# Minibinder variants against a BON domain-containing protein

An exposed β-strand edge offers backbone hydrogen bonds, but a partner must also accommodate the side chains around it. On this target, a BON domain-containing protein from Gammaproteobacteria, those include arginine, lysine and glutamate mixed with nonpolar groups, so a binder has to cover surface without stranding charges away from water.

Target sequence: MSPLRLVLLLSAALSLNACTSLINAVTSEAIEPDPSETSIGTDIDDWQMATMIGVNIKKASAQLANSHINVNTYNKVVLLTGEVANSELRALAGTTARNYKGVRQVYNELKLQGSSSLLARTNDSWLTSKVKGKLLADQAIDSSEIEVVTEGGIVYLMGIVSRTSADQATAVTSHTGGVVKVVRVFEYLD

Starting 65-residue minibinder: MKNRYFDVEILQKDPDGKKWYRLLFAVGGKNIVKPDDTLEEAKKRIEEDYRKNDEIKILDFKEVK

Computed backbone of the complex, before any changes:
Amino acid sequence: MSPLRLVLLLSAALSLNACTSLINAVTSEAIEPDPSETSIGTDIDDWQMATMIGVNIKKASAQLANSHINVNTYNKVVLLTGEVANSELRALAGTTARNYKGVRQVYNELKLQGSSSLLARTNDSWLTSKVKGKLLADQAIDSSEIEVVTEGGIVYLMGIVSRTSADQATAVTSHTGGVVKVVRVFEYLD
Amino acid sequence: MKNRYFDVEILQKDPDGKKWYRLLFAVGGKNIVKPDDTLEEAKKRIEEDYRKNDEIKILDFKEVK
């Protein structure tokens, strides 16, 4: 048993607000990336994974093929956003994504058509730009390590960052005009 | 007239029913929570917004600046 594992267990017991830190730390230890691969290689793998998952979702059902579904991937963590007709289709999309080789986690944030109280005017591209600009301006945030995904006024923050950076990024994003909700899809360095 | 901001921690059930996942999110502005809500009314609105889509349990709920 390594001293690192003992420290991780003790750290989890001390922090009620850091429940995701234990999951992140365990995930990081269990996964050893190829040292010869660069961030460029990781980005290409994520892009390919997102593309192929999108193809597989469309093949799984004609109704899913006709649905508004976005697939975003960061370090093999998959985020599904958009709308589908019913809960059975949402589950099918999630299962399809989960079954793709190498997927570490799926966040299924698909909404059911007509059920959302967040009827955002979807200038999501402007909202994304505003959020990215604010993150870039904040010196406490390493914005280059944060992927910003916006869907219907909801902002999803993905990346591998410190908890301090994640907390500040969440606060900055949630206070940005037009943002209704911020969902943290982070993995933590600490 | 004041925007209200909340940090929320939930357990959300995987849509295929196999695992519970921990999510952290922040809610801001007036679209989900009304300016005159009590803390209990705000919690209920946040819970109802999320329950429309998934089975959840709220683990922590805190109003923030």

All structures and binding outcomes here were computed, not measured. In the starting model, the binder's second strand paired with target V180, V182 and R184, while its helix and the following loop faced target R90, E109 and K181. Each round tested swaps in the binder against the parent sequence, the best design up to that point.

## The helix and the flanks of the paired strand

In round 1, K52T made the binder far less likely to bind, by the model. The helix lysine had only grazed target S115 and S117, yet the variant could not be placed reliably on the target. Such light contacts do not explain the drop, though β-branched threonine may have destabilized the helix.

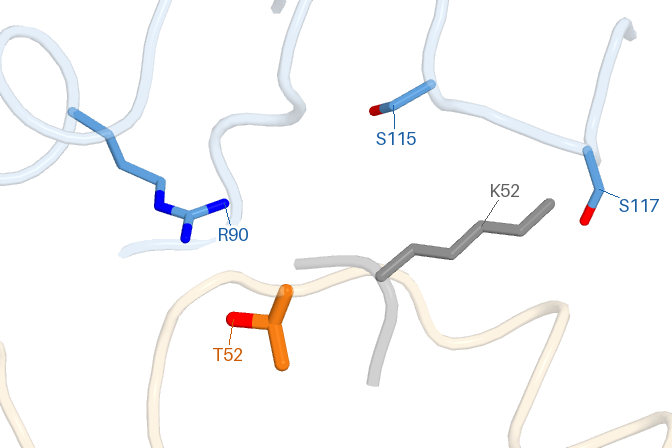
K52T overlaid on the parent's pose near target R90, S115 and S117, with the old side chain gray, the new one orange and target residues blue. The close-ups each come from a single predicted structure, whose polar contacts are dashed; the text counts only contacts that most of the models share.

Round 2 tried D54L, and predicted binding became much less likely. The loop aspartate had formed a salt bridge with target R90. Leucine is similarly branched but uncharged and could not keep that pairing. With no dependable pose, it was unclear whether it offered anything in return.

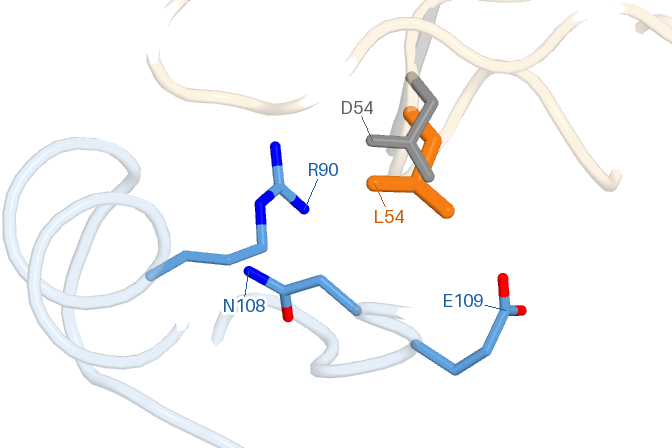
D54L beside target R90, N108 and E109.

The model rated R22Y/N31L, in round 3, far less likely to bind. Binder R22 on the second strand had made no consistent target contact, while loop residue N31 had rested against target V180. The variant's placement was uncertain, and neither swap could be blamed alone.

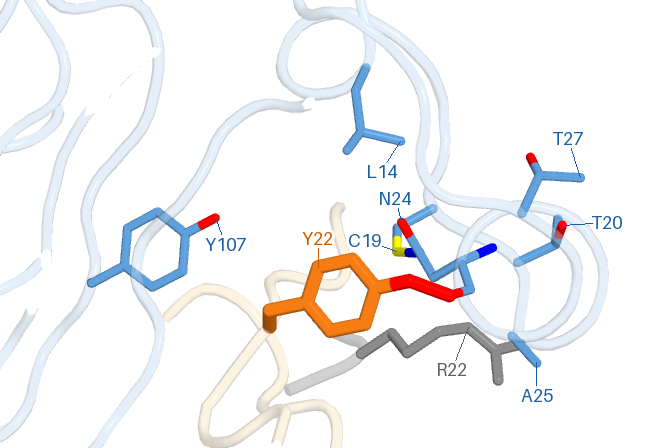
R22Y with target residues including C19, T20, N24 and Y107.

With D49N in round 4, the modelled chance of binding fell steeply. This helix aspartate had paired with target K181. Asparagine kept the shape but removed the charge, and no convincing complex emerged, suggesting that the charge mattered in the starting design. That design remained the parent sequence.

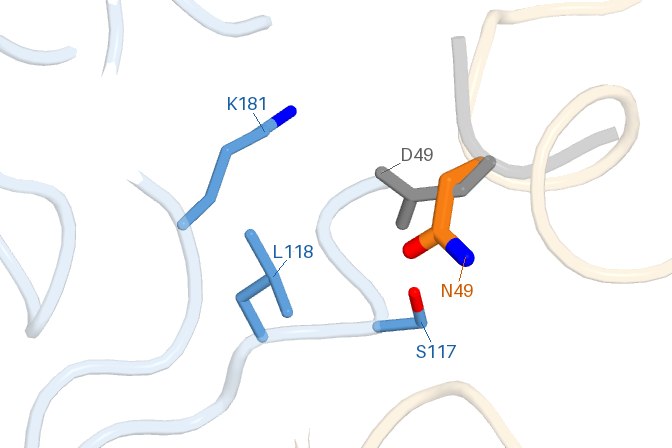
D49N overlaid on the parent's pose near target S117, L118 and K181.

## Along the second strand

Round 5 introduced A26V, which the model found far more likely to bind. Alanine had supplied only a backbone hydrogen bond to target V182. Valine kept it and also packed against T170 and S174 on a target helix, probably filling empty space with a side chain well suited to a strand. Binder D7 gained a salt bridge to target R184, while binder I32 left target V180. The bridge from binder D49 to target K181 also disappeared, so it was evidently dispensable in this background. A26V was carried forward.

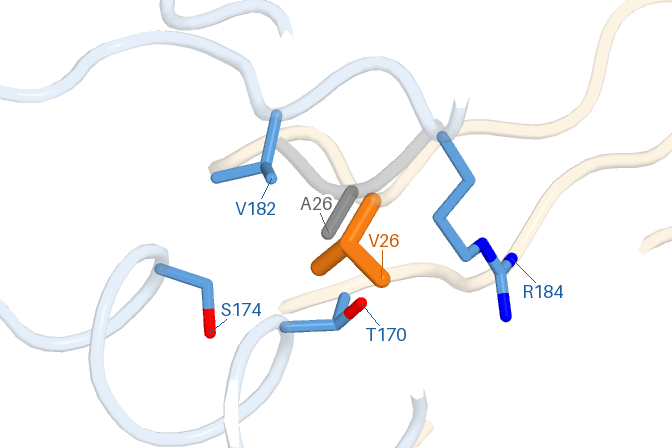
A26V among target T170, S174, V182 and R184.

R22P, in round 6, lowered the predicted likelihood of binding. Both residues merely brushed target Y107, and binder D16 and D49 even gained contacts with target G94 and S117, respectively. The cause may instead lie within the binder, since proline lacks an amide hydrogen and tends to disrupt strands.

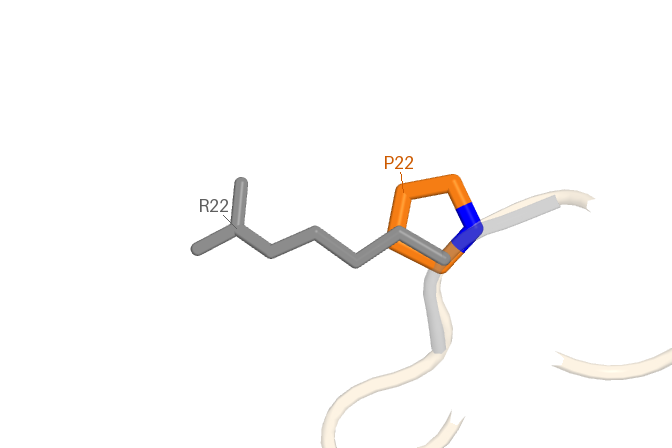
R22P, with no target residue near enough to be drawn.

In round 7, L24S gave a design more likely to bind, according to the model. Leucine had lain against target R184 while their backbones hydrogen-bonded. Serine preserved the backbone link and replaced the packing with another hydrogen bond. A small hydroxyl plausibly suits this charged neighbor better than a hydrocarbon does. L24S joined the parent sequence.

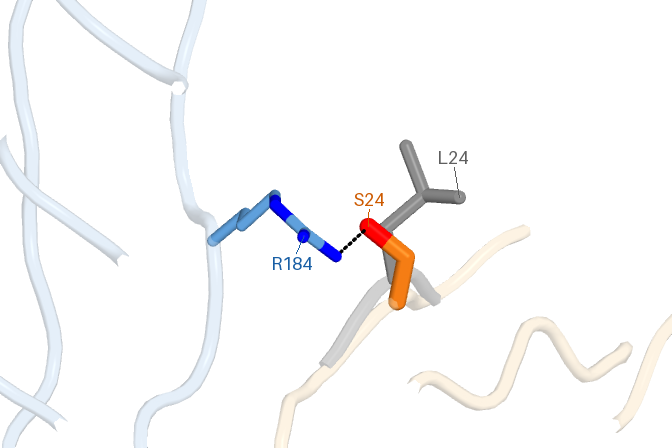
L24S next to target R184.

## The target's loops and the strand pairing

Round 8 tested K52I, and the model judged binding less likely. In this parent the lysine packed against target S116, whereas isoleucine found no lasting partner. Neighboring binder N53 lost hydrogen bonds to target S115 and the L112 backbone, although binder Y50 gained one to target K181. Both replacements for K52 were uncharged and β-branched, so reach, charge or helix stability could explain the preference for lysine.

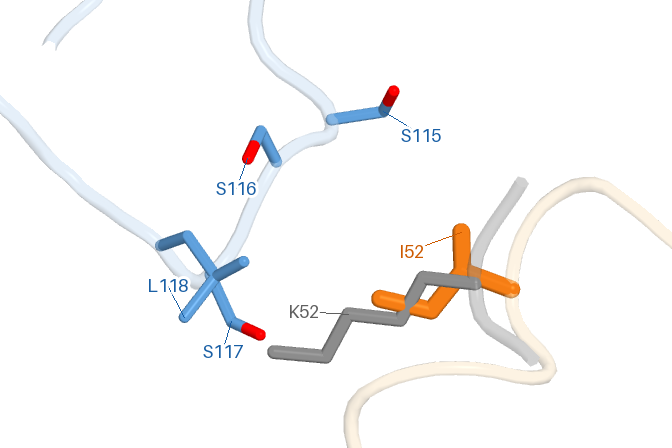
K52I alongside target S115, S116, S117 and L118.

Q12Y followed in round 9 and was predicted to be less likely to bind. The first-strand glutamine had hydrogen-bonded to target E109, but tyrosine only skimmed target V106, Y107 and N108. Binder Y21 shifted from target Y107 to R98 and Q105, and binder N53 lost hydrogen bonds to target R90 and L112. The ring apparently gave up a well-placed polar contact and unsettled others nearby.

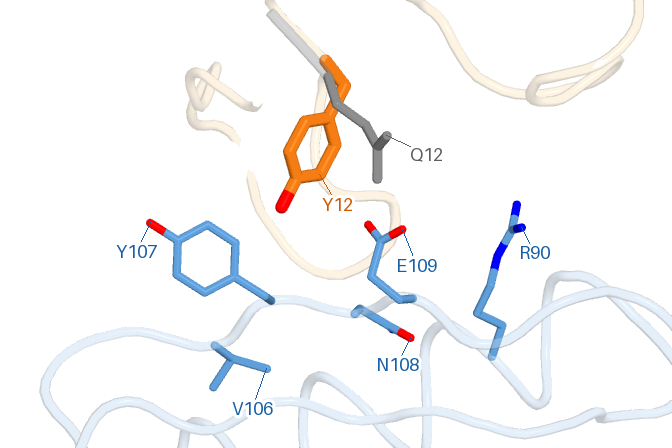
Q12Y near target V106, Y107, N108 and E109.

For V26Y in round 10, the computed likelihood of binding dropped sharply. Tyrosine retained valine's contacts with target T170, S174 and V182, but binder L23 came away from target V183, and binder K65 lost its backbone hydrogen bond to target H175. Together with the alanine result, this suggested a space that valine fits and a large ring can occupy only by displacing other contacts. The parent sequence kept V26.

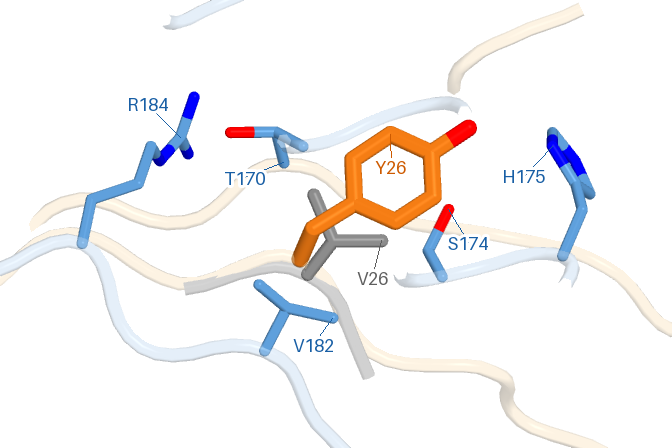
V26Y among target T170, S174, H175, V182 and R184.

## Around target R90, E109 and K181

Round 11 brought D54F, which raised the modelled likelihood of binding. Aspartate had by then formed salt bridges with target R90 and K111, and phenylalanine exchanged these for packing against target E109. A negative charge was therefore not essential here. A broad ring may cover the carbon-rich stems of charged side chains better than leucine can, although D54L was tested in a different parent, so the comparison is loose. D54F was retained.

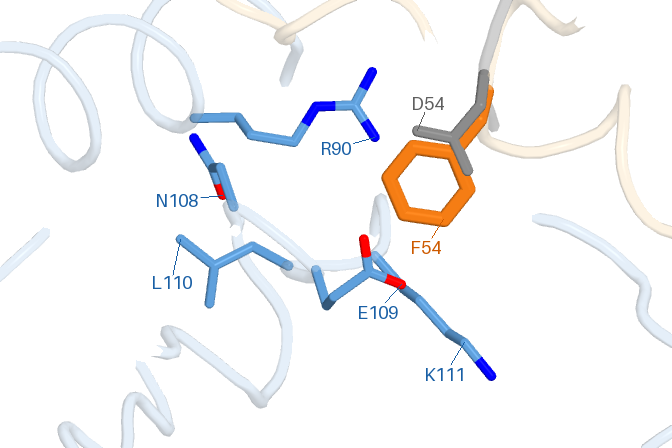
D54F beside target R90, E109 and K111.

By the model, F25E in round 12 was less likely to bind. The second-strand phenylalanine had packed against target K181 and V183. Glutamate still touched V183 and formed a salt bridge with K181, but it also sat near the like charge of target E109. Binder I32 and D49 lost contact with target L118, and D49 its hydrogen bond to target S117. Repulsion and the cost of partly burying a carboxylate probably outweighed the new bridge.

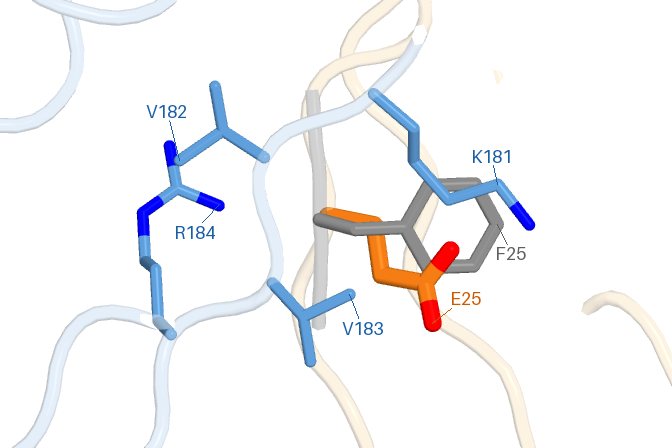
F25E against target K181, V182, V183 and R184.

## The binder's loops and helix face

Round 13 combined G17T/G28N, and the pair was more likely to bind in the prediction. Loop residue G17 had lacked a stable target contact, whereas threonine leaned against target R98. On the second strand, asparagine simply kept glycine's backbone hydrogen bond to target V180. Binder P15 gained packing with target A91, and binder D16 both packed and hydrogen-bonded with target T95, while binder I32 and D49 lost their contacts around target S117 and L118. A better-seated loop is a plausible explanation, but neither swap was tested alone. Both entered the parent sequence.

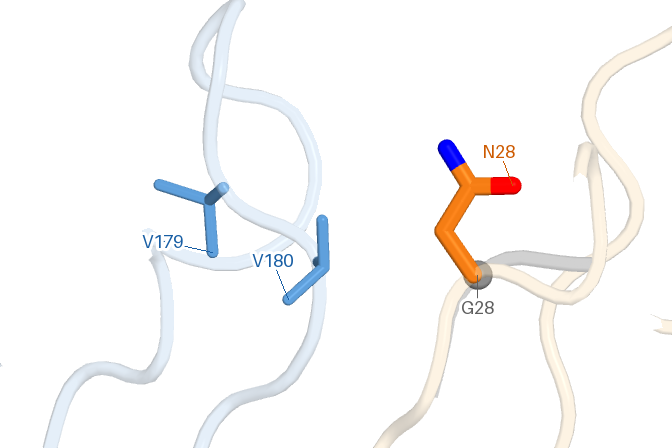
G28N next to target V179 and V180.

Y50H, in round 14, left the predicted chance of binding about the same. The helix tyrosine had made only glancing contact with target E109 and K181, while histidine packed against K181 and hydrogen-bonded to it. Binder I32 and D49 also regained contacts with target L118 and S117, respectively. These additions brought no clear benefit, and Y50 stayed.

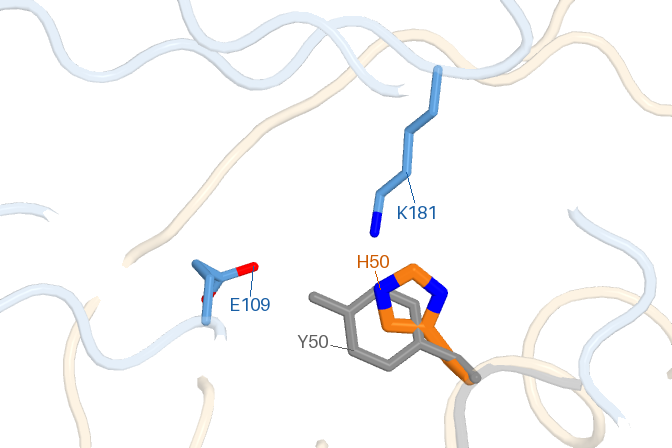
Y50H near target E109 and K181.

In round 15, D16L made binding less likely in the model. The loop aspartate had nestled against target A91, G94 and T95, hydrogen-bonded to the backbone and side chain of T95, and formed a salt bridge with target R98. Leucine offered only packing against T95 and R98. Binder P15 also lost contact with target R90 and N108, and binder T17 with target R98, suggesting that the carboxylate had anchored the loop. The swap was not kept.

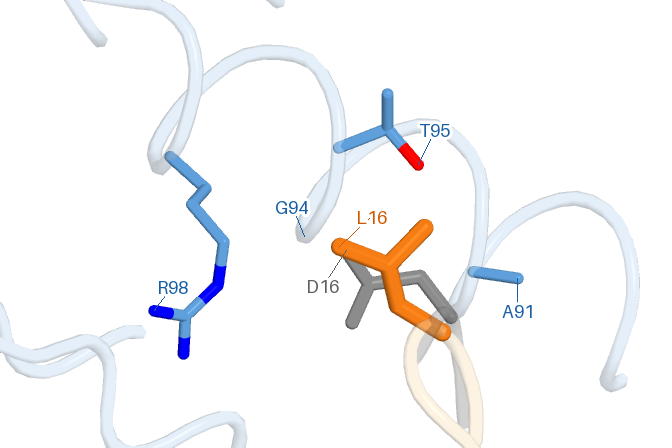
D16L facing target A91, G94, T95 and R98.

## The whole interface

The best design overall carried G17T/L24S/A26V/G28N/D54F. The model placed it confidently and rated it far more likely to bind than the starting design.

Final sequence: MKNRYFDVEILQKDPDTKKWYRLSFVVNGKNIVKPDDTLEEAKKRIEEDYRKNFEIKILDFKEVK

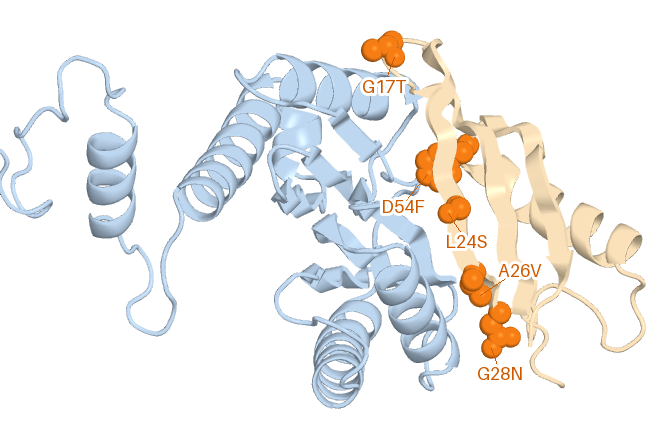
The final complex, with the target pale blue, the binder pale orange and side chains that differ from the start shown as orange spheres.

The predictions favored a binder strand whose positions 24, 26 and 28 paired with the backbone of target R184, V182 and V180. Along it, they preferred a small hydrogen-bonding side chain at 24, an aromatic ring at 25 over target K181 and V183, and a compact hydrophobe at 26 against target T170 and S174.

Around that strand, the favored binder had glutamine at 12 for target E109, aspartate at 16 for target T95 and R98, lysine at 52, and phenylalanine at 54 against target R90 and E109. Threonine at 17 and asparagine at 28 were supported only as a pair.

The binder changes to avoid, by the same predictions, were tyrosine at 12 or 26, proline at 22, β-branched residues at 52, an acid at 25 near target E109, and leucine at 16. In the starting background, D49N, D54L and R22Y/N31L were also strongly disfavored.